Designing a minibinder against a DUF4367 domain-containing protein

The binder covers a largely helical surface of a DUF4367 domain-containing protein from Candidatus Schekmanbacteria, where exposed aromatic and aliphatic side chains lie among lysines and arginines. Every structure and outcome here is computational: predictions, not assays, decide how each design fares.

Target sequence: MKKYSKIPYLALFLLLCFYSCNSKPLAPIKPPDSIGNLKLGKYKTGKEALKEIFMLHGRKMGLINGYVANYEEKDGKATVYYSVAKHEKLAKRLIDWMVKRIGNSHEIFKGLKKEQTGSQTFYSVYGMSQKHFFLCKDDKVIWIAADLQVANLVIEDFVKKII

Starting binder, 74 residues: EDEKKFDEYEKAYEKAYKIFKKIVNKDNKKYSDPKAAGKLMGKIALSLGASPEIAEEVANQVYYENVWLKKLQQ

Folding the sequences together gives this model.
């Protein structure tokens, strides 16, 4: 009956219910209007975004906010899956788990690399005809899928201006 | 406590995935279906001693990953 990692699921649910009786709803996080020369298209926030981010992780354990945003320009597209974890330690754990799982999935994602822009480290991997980036900063867990033509512009601008 | 549950989940996933991968490689058409893949992963995890809750979590992870991958291929 303890189901919460589920164990913390039941206990955390009870704690969250206790707090929820006395707290305001979390405000949606708005995606930026552009990344580089790519303009914001359709996006989701709040519960709708977290539902889609579940697909990325298989489970949304400990995610409390986020957005999924599509960006495009004539020559390429990018999608940003932006999430906020309950705390910084969980964000780091989720990134470490993603690295481990991608290492096991050589058929789909290839060329896993650890990279750095400024003081921000991130991982990159190729798959599905795109370059993918994933990183954490503080309590944020972020995955970016970008067409190859725009990928370098997207990660540089995202790290410099949005993080 | 949360870390112990995450560790338990990771161990169960990694043990089950080794067998899962072998079975999927032998019949990749059947297990291209996200529900079939998730169900197989959950059954393997149970057979290796995972609790029902952990087995459901690893099955869900495989299911949602495959749904997400199909979405990216649109």
């Amino acid at each position: 009956m303890k189901k919460y990692s589920k164990i913390p699921y039941l206990a955390l649910f009870l704690l969250l219910c206790f707090y929820s009786c006395n707290s305001k709803p979390l405000a949606p996080i708005k995606p930026p209007d552009s990344i580089g020369n790519l303009k914001l298209g359709k996006y989701k926030t709040g519960k709708e975004a977290l539902k889609e981010i579940f697909m990325l992780h298989g489970r949304k354990m400990g995610l409390i906010n986020g957005y999924v945003a599509n960006y495009e320009e004539k020559d390429g597209k990018a999608t940003v899956y932006y999430s906020v974890a309950k705390h910084e330690k969980l964000a780091k754990r989720l990134i470490d788990w993603m690295v481990k799982r991608i290492g096991n999935s050589h058929e789909i994602f290839k060329g896993l690399k650890k990279e750095q822009t400024g003081s921000q480290t991130f991982y990159s991997v190729y798959g599905m005809s795109q370059k993918h980036f994933f990183l954490c900063k503080d309590d944020k867990v972020i995955w970016i899928a970008a067409d190859l033509q725009v990928a370098n512009l997207v990660i540089e601008d995202f790290v410099k201006k949005i993080i | 406590e949360d870390e112990k549950k995450f560790d338990e989940y990771e161990k169960a996933y990694e043990k089950a995935y080794k067998i899962f991968k072998k079975i999927v490689n032998k019949d990749n058409k059947k297990y291209s279906d996200p529900k079939a893949a998730g169900k197989l992963m959950g059954k393997i995890a149970l057979s290796l001693g995972a609790s029902p809750e952990i087995a459901e979590e690893v099955a869900n992870q495989v299911y949602y990953e495959n749904v997400w991958l199909k979405k990216l291929q649109q």

Binder helix 1 runs along target R93, W97 and K100, while helix 4 covers target M55, R101, I108 and M128. Each round alters the current lead, initially the starting design, and all changes are to the binder.

1. Does E56→K + E57→M damage the interface? On helix 4, E56 has no steady target contact, while E57 forms a salt bridge with target R59. No, predicted binding holds, and the lead stays as it is. K56 also finds no partner, and M57 only grazes target M61. The bridge to R59 appears dispensable, although new contacts elsewhere may compensate.

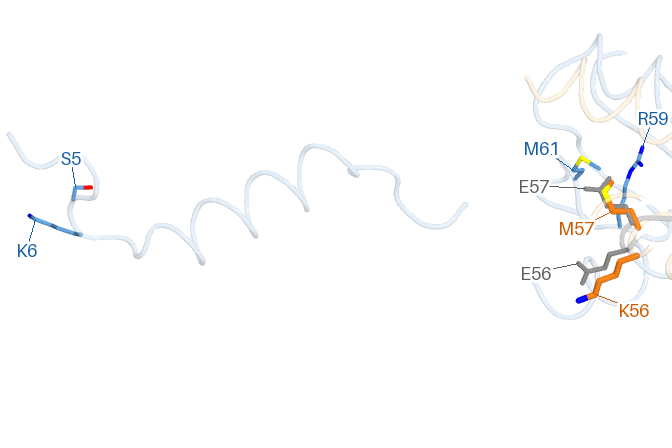
E57→M and E56→K are shown near target R59 and M61, with old side chains gray, new ones orange and target residues blue. Throughout, dashed lines are the polar contacts of just the one model drawn; only those that persist from model to model count as bonds in the text.

2. Is D2→E + F6→L + K21→N + Q73→I likely to hurt the interaction? D2 has no steady partner, F6 rests against target R93, L94 and W97, K21 brushes target N104 and E107, and Q73 touches target M128. Yes, it likely hurts, and the changes are dropped. No reliable pose emerges. Leucine may fill the phenylalanine's space poorly, but no single change can be blamed.

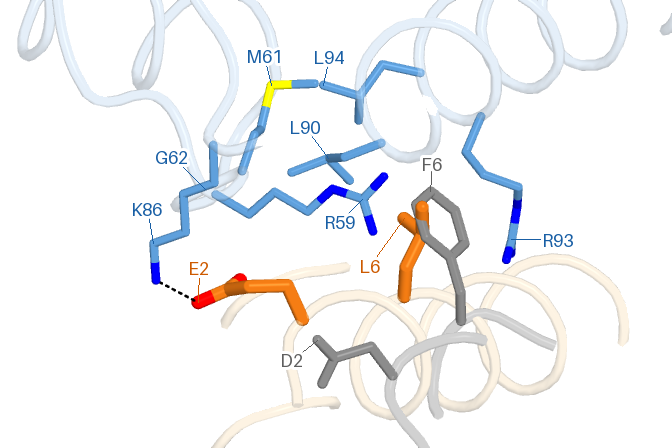
F6→L and D2→E are shown with target K86, L90, R93 and L94.

3. What consequence does K5→Q + D7→P + Y17→A have? On helix 1, K5 makes no steady contact, D7 pairs with target R93, and Y17 lies against target N104, hydrogen bonding to its backbone. Predicted binding weakens, so the lead stands. The binder's placement becomes uncertain. Proline removes a charge and tends to disrupt helices, while alanine lacks tyrosine's ring and hydroxyl; either could be responsible.

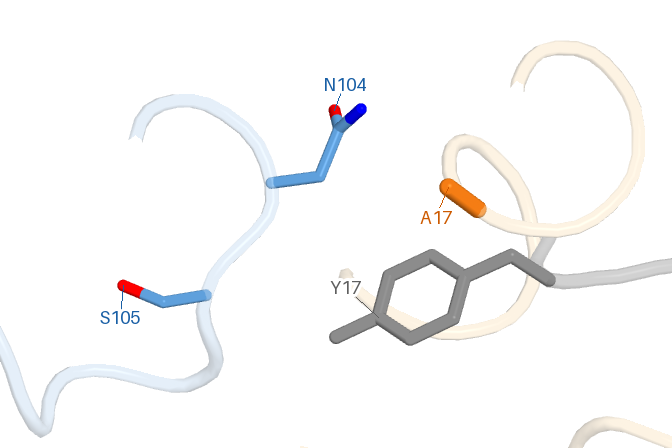
Y17→A is shown beside target N104 and S105.

4. Where does D2→E + F6→W + E57→L + L69→I land relative to the current lead? D2 is unpartnered, F6 meets target R93, L94 and W97, E57 pairs with target R59, and L69 touches target I108, F109 and M128. Above it in the prediction, and this becomes the lead. E2 forms a salt bridge with target K86, and W6 spreads across target M61, L90, R93 and L94. L57 only skims target R59, and I69 keeps just target I108. The larger ring and longer acid plausibly outweigh those losses, though neither is tested alone.

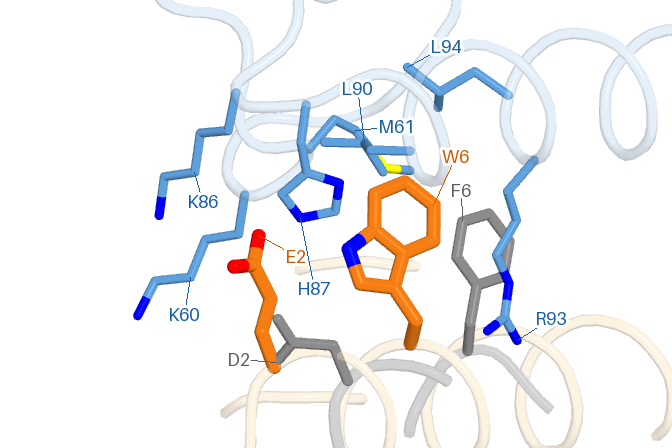
F6→W and D2→E are shown with target M61, K86, L90, R93 and L94.

5. What is the expected outcome of E65→R + L72→F? On helix 4, E65 has a salt bridge to target R101 and a backbone hydrogen bond to target M55, while L72 touches target M128. Probably diminished binding, so neither change is kept. F72 adds contact with target H132 and A145, but R65 loses both bonds and merely brushes M55. Putting a positive charge near R101 likely costs more than the extra packing returns.

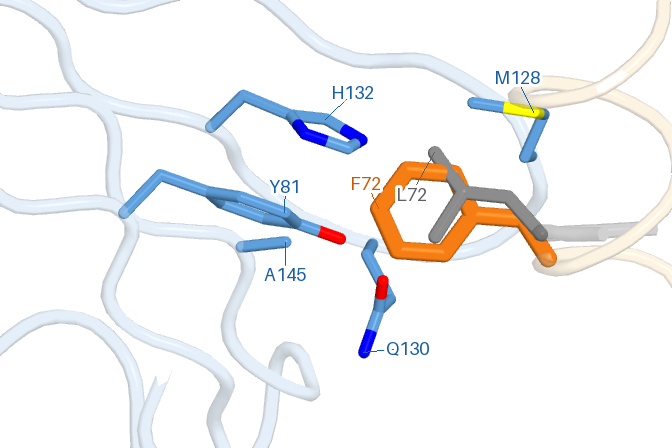
L72→F is shown with target Y81, M128, H132 and A145.

6. Does V67→A + Q73→M leave binding better or worse? Near the end of helix 4, V67 contacts target M55 and Q73 contacts target M128. Neither; predicted binding is about equal, and the lead is retained. A67 loses its contact, M73 still meets M128, and the pose shifts, bringing binder Y64 against target F54. These positions seem tolerant, perhaps because the binder can resettle.

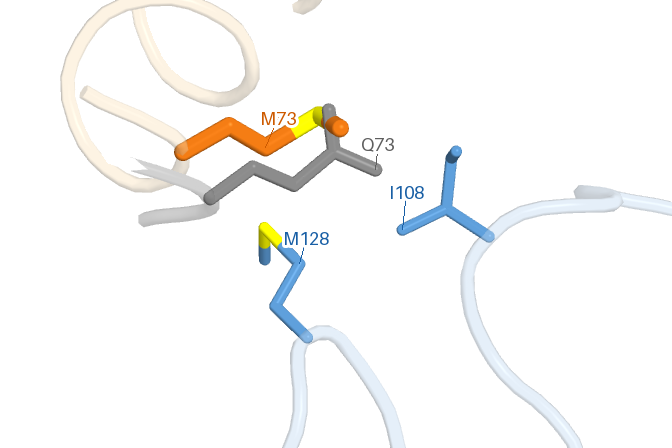
Q73→M is shown beside target I108 and M128.

7. Does E2→G + E3→Q + E53→D + I69→R damage the interface? E2 and E3 pair with target K86 and K89 respectively, E53 has no steady contact, and I69 sits against target I108. Yes, predicted binding suffers badly, and the variant is discarded. It has no dependable pose. Removing acids that face lysines and placing a charge against a hydrophobic side chain are both plausible causes.

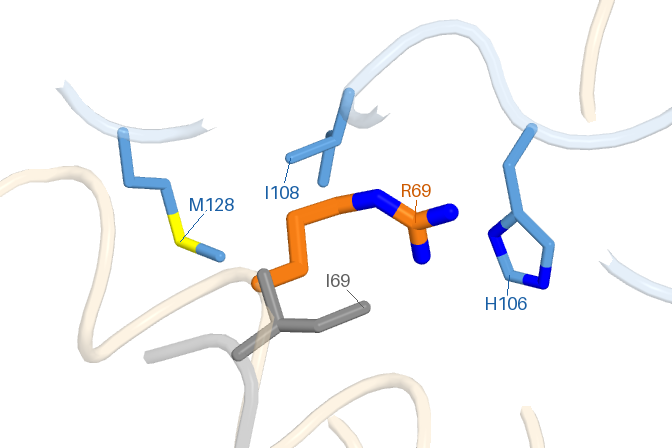
I69→R is laid onto the earlier design's pose, near target H106, I108 and M128.

8. Is E10→M + Y64→F + I69→L + L72→F likely to hurt? E10 pairs with target R93 and lies against target W97, while Y64, I69 and L72 touch target M55, I108 and M128 respectively. Yes, it likely hurts a great deal, and the lead stands. The complex cannot be placed with confidence. Since L69 simply restores the starting residue, the lost charge at position 10 is a likelier suspect, though F72 also appeared in round 5's weaker design.

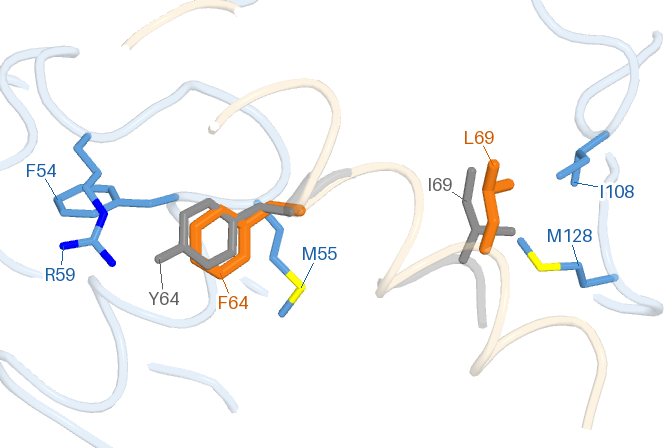
Y64→F and I69→L are laid onto the earlier design's pose, near target F54, M55, I108 and M128.

9. What consequence does E2→D + Y13→F + E65→L have? E2 pairs with target K86, Y13 lies against target W97 and R101, and E65 bonds to target R101 and the backbone of target M55. Binding is predicted to weaken, and the changes are set aside. D2 keeps its salt bridge and F13 keeps W97, but L65 only grazes target M55, L56 and R101. As in round 5, losing the acid opposite R101 is a plausible cost.

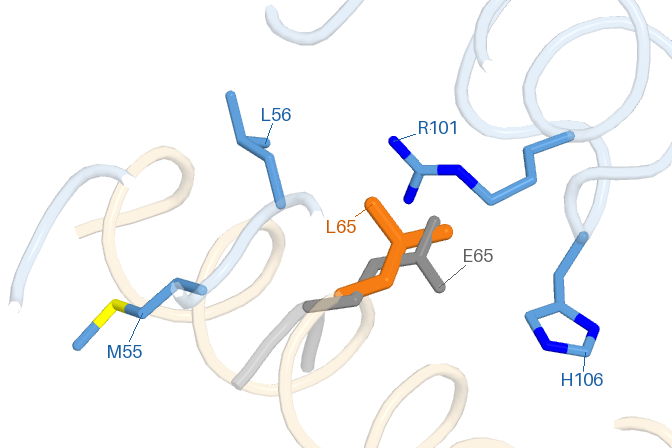
E65→L is shown with target M55, L56, R101 and H106.

10. Where does Y13→F + E14→F + N60→E land relative to the current lead? Y13 touches target W97 and R101, E14 touches target W97, and N60 has no steady partner. Above it by prediction, making it the new lead. F13 retains tyrosine's contacts and E60 stays free, while F14 reaches across target W97, K100, R101 and N104. An aromatic ring can lie along the hydrocarbon stems of lysine and arginine, making F14 the likeliest contributor. Binder E2 and E3 also switch partners, to target H87 and R93.

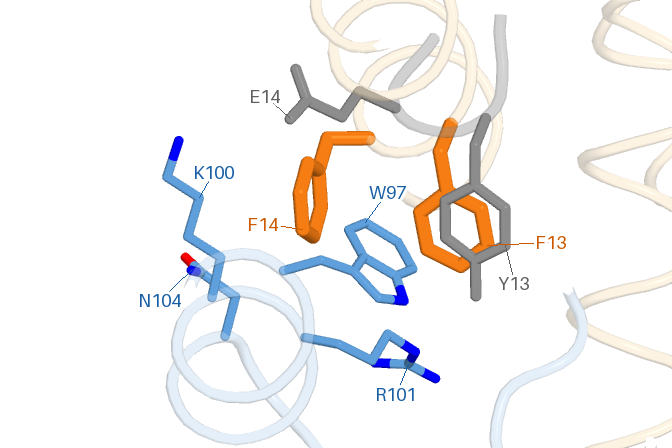
E14→F and Y13→F are shown with target W97, K100, R101 and N104.

11. What is the expected outcome of D7→E + Q61→H? D7 forms a salt bridge with target R93, and Q61, on helix 4, rests against target W97. Probably diminished binding, so the lead is unchanged. H61 keeps W97 and gains packing and a backbone hydrogen bond with target G58, but E7 hardly reaches R93. The shorter aspartate may position its charge better, although histidine could also be unsettling its neighbours.

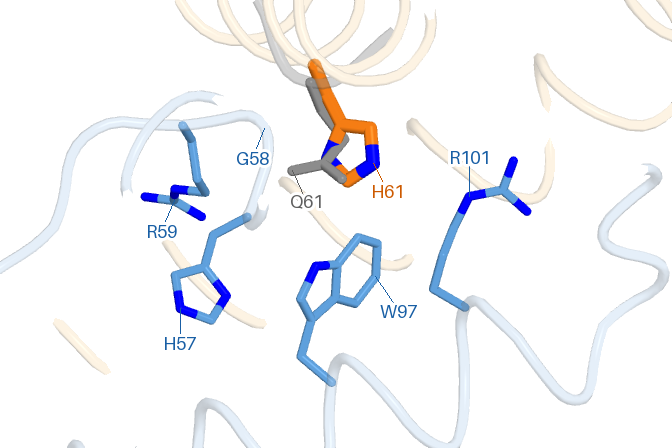
Q61→H is shown with target H57, G58, W97 and R101.

12. Does Y9→F + L72→Q leave binding better or worse? Y9, on helix 1, lies against target R59 and W97, and L72 touches target M128. Better, according to the prediction, and both changes are carried forward. F9 and Q72 keep the same partners, so their own contacts do not explain the gain. A subtle repositioning may help, since binder Q61 now hydrogen bonds to target W97 and the backbone of target H57.

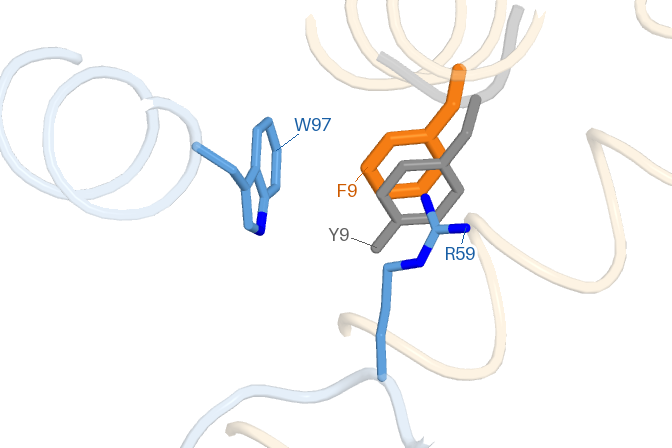
Y9→F is shown beside target R59 and W97.

13. Does V24→A + E56→A + Y64→F damage the interface? V24 and E56 make no steady target contact, while Y64 covers target F54, M55 and G58. No, binding likely holds, and the lead remains. Both alanines stay clear of the target, and F64 keeps M55 and G58. The ring seems to matter more than its hydroxyl, suggesting that this change was not the main trouble in round 8.

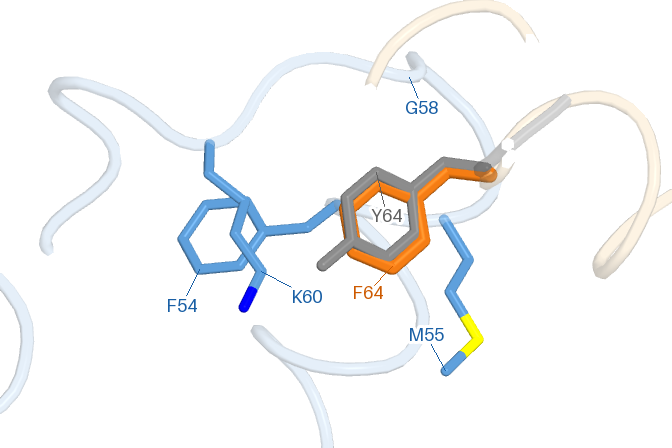
Y64→F is shown with target F54, M55 and G58.

14. Is F9→A + F13→W + K21→E + E65→I likely to hurt? F9 touches target R59 and W97, F13 touches target W97 and R101, K21 grazes target E107, and E65 pairs with target R101. Yes, the predicted loss is large, and nothing is kept. A9 loses contact, W13 keeps its partners, and E21 brushes target H106. I65 meets target L56 and R101 but cannot form a salt bridge. Binder W6 also loses target R93 and W97, so thinner aromatic cover and the missing acid probably both contribute.

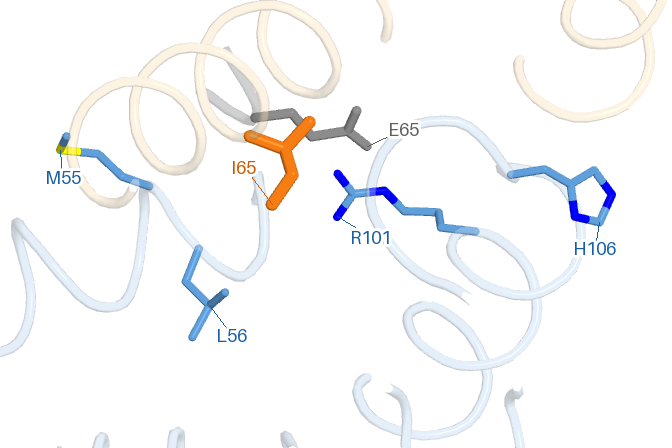
E65→I is shown with target M55, L56, R101 and H106.

15. What consequence does F13→Y + F14→M + I69→W have? F13 lies against target W97 and R101, F14 against target W97, K100 and N104, and I69 against target I108. Predicted binding becomes much weaker, and the lead stands. Each replacement keeps the same partners, so those contacts leave the drop unexplained. Altered shapes may disturb the fit nearby: binder F9 loses target R59, and binder Y17 and Q61 lose hydrogen bonds to target R101 and W97 respectively.

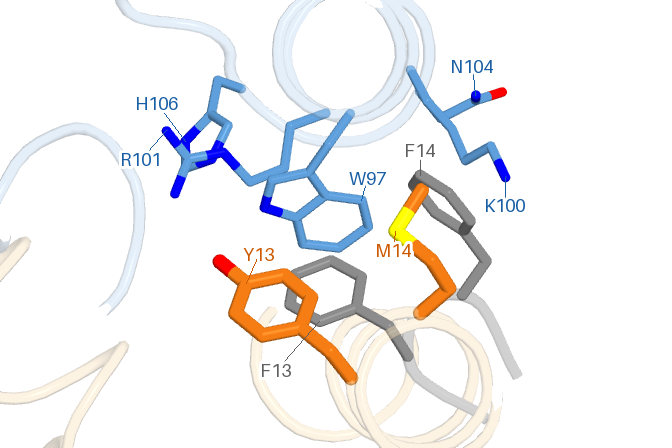
F14→M and F13→Y are shown with target W97, K100, R101 and N104.

16. Where does E3→I + F13→L + Q72→K land relative to the current lead? E3 pairs with target R93, F13 covers target W97 and R101, and Q72 touches target M128. Far below it in the prediction, so the changes are dropped. No trustworthy pose is found. Losing an acid and a ring while adding positive charge plausibly suits this basic, aromatic surface poorly, but the effects cannot be separated.

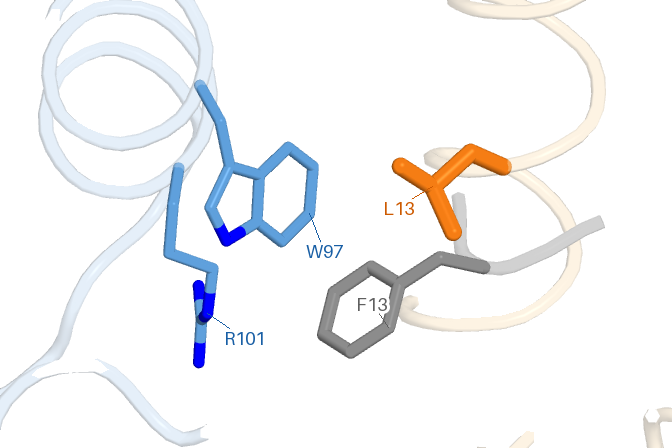
F13→L is laid onto the earlier design's pose, beside target W97 and R101.

The best design overall comes from round 12 and combines the changes of rounds 4, 10 and 12. Its interface is confidently modelled, and its predicted binding is far better than the starting design's.

Final binder: EEEKKWDEFEKAFFKAYKIFKKIVNKDNKKYSDPKAAGKLMGKIALSLGASPEIAELVAEQVYYENVWIKKQQQ

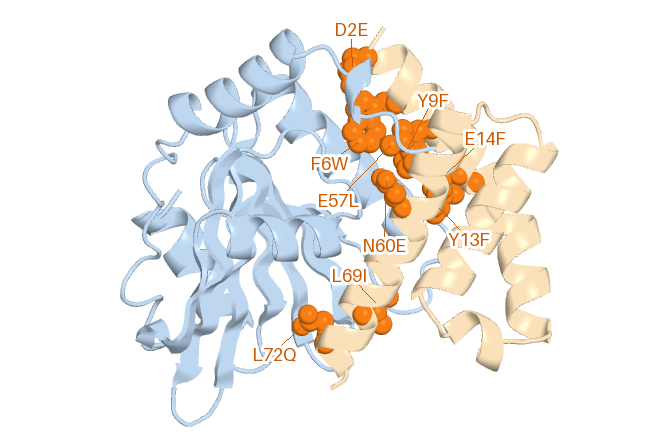
The final complex is shown with the target pale blue, the binder pale orange and side chains that differ from the start as orange spheres.

On helix 1, the predictions favor aromatic side chains around target W97: tryptophan at position 6, which also reaches target L90 and L94, and phenylalanines at 9, 13 and 14. Acids complement them, with binder E3, D7 and E10 pairing with target R93, and E10 also with target K100. Binder Y17 hydrogen bonds to target R101 and E107.

On helix 4, they favor glutamate at 65 opposite target R101, glutamine at 61 for hydrogen bonding, either tyrosine or phenylalanine at 64, and a modest aliphatic residue at 69 against target I108. Binder W68, never varied, spans target M55, L56, Y81, F109 and M128. Positions 24, 56, 57, 67 and 73 appear more forgiving.

The predictions argue against shrinking the helix 1 aromatics, replacing the acids that face target R93 and R101, introducing proline into helix 1, or placing arginine or tryptophan at 69. Because the changes came in groups, these preferences are inferences, best supported where a pattern recurs, as with the acid at position 65.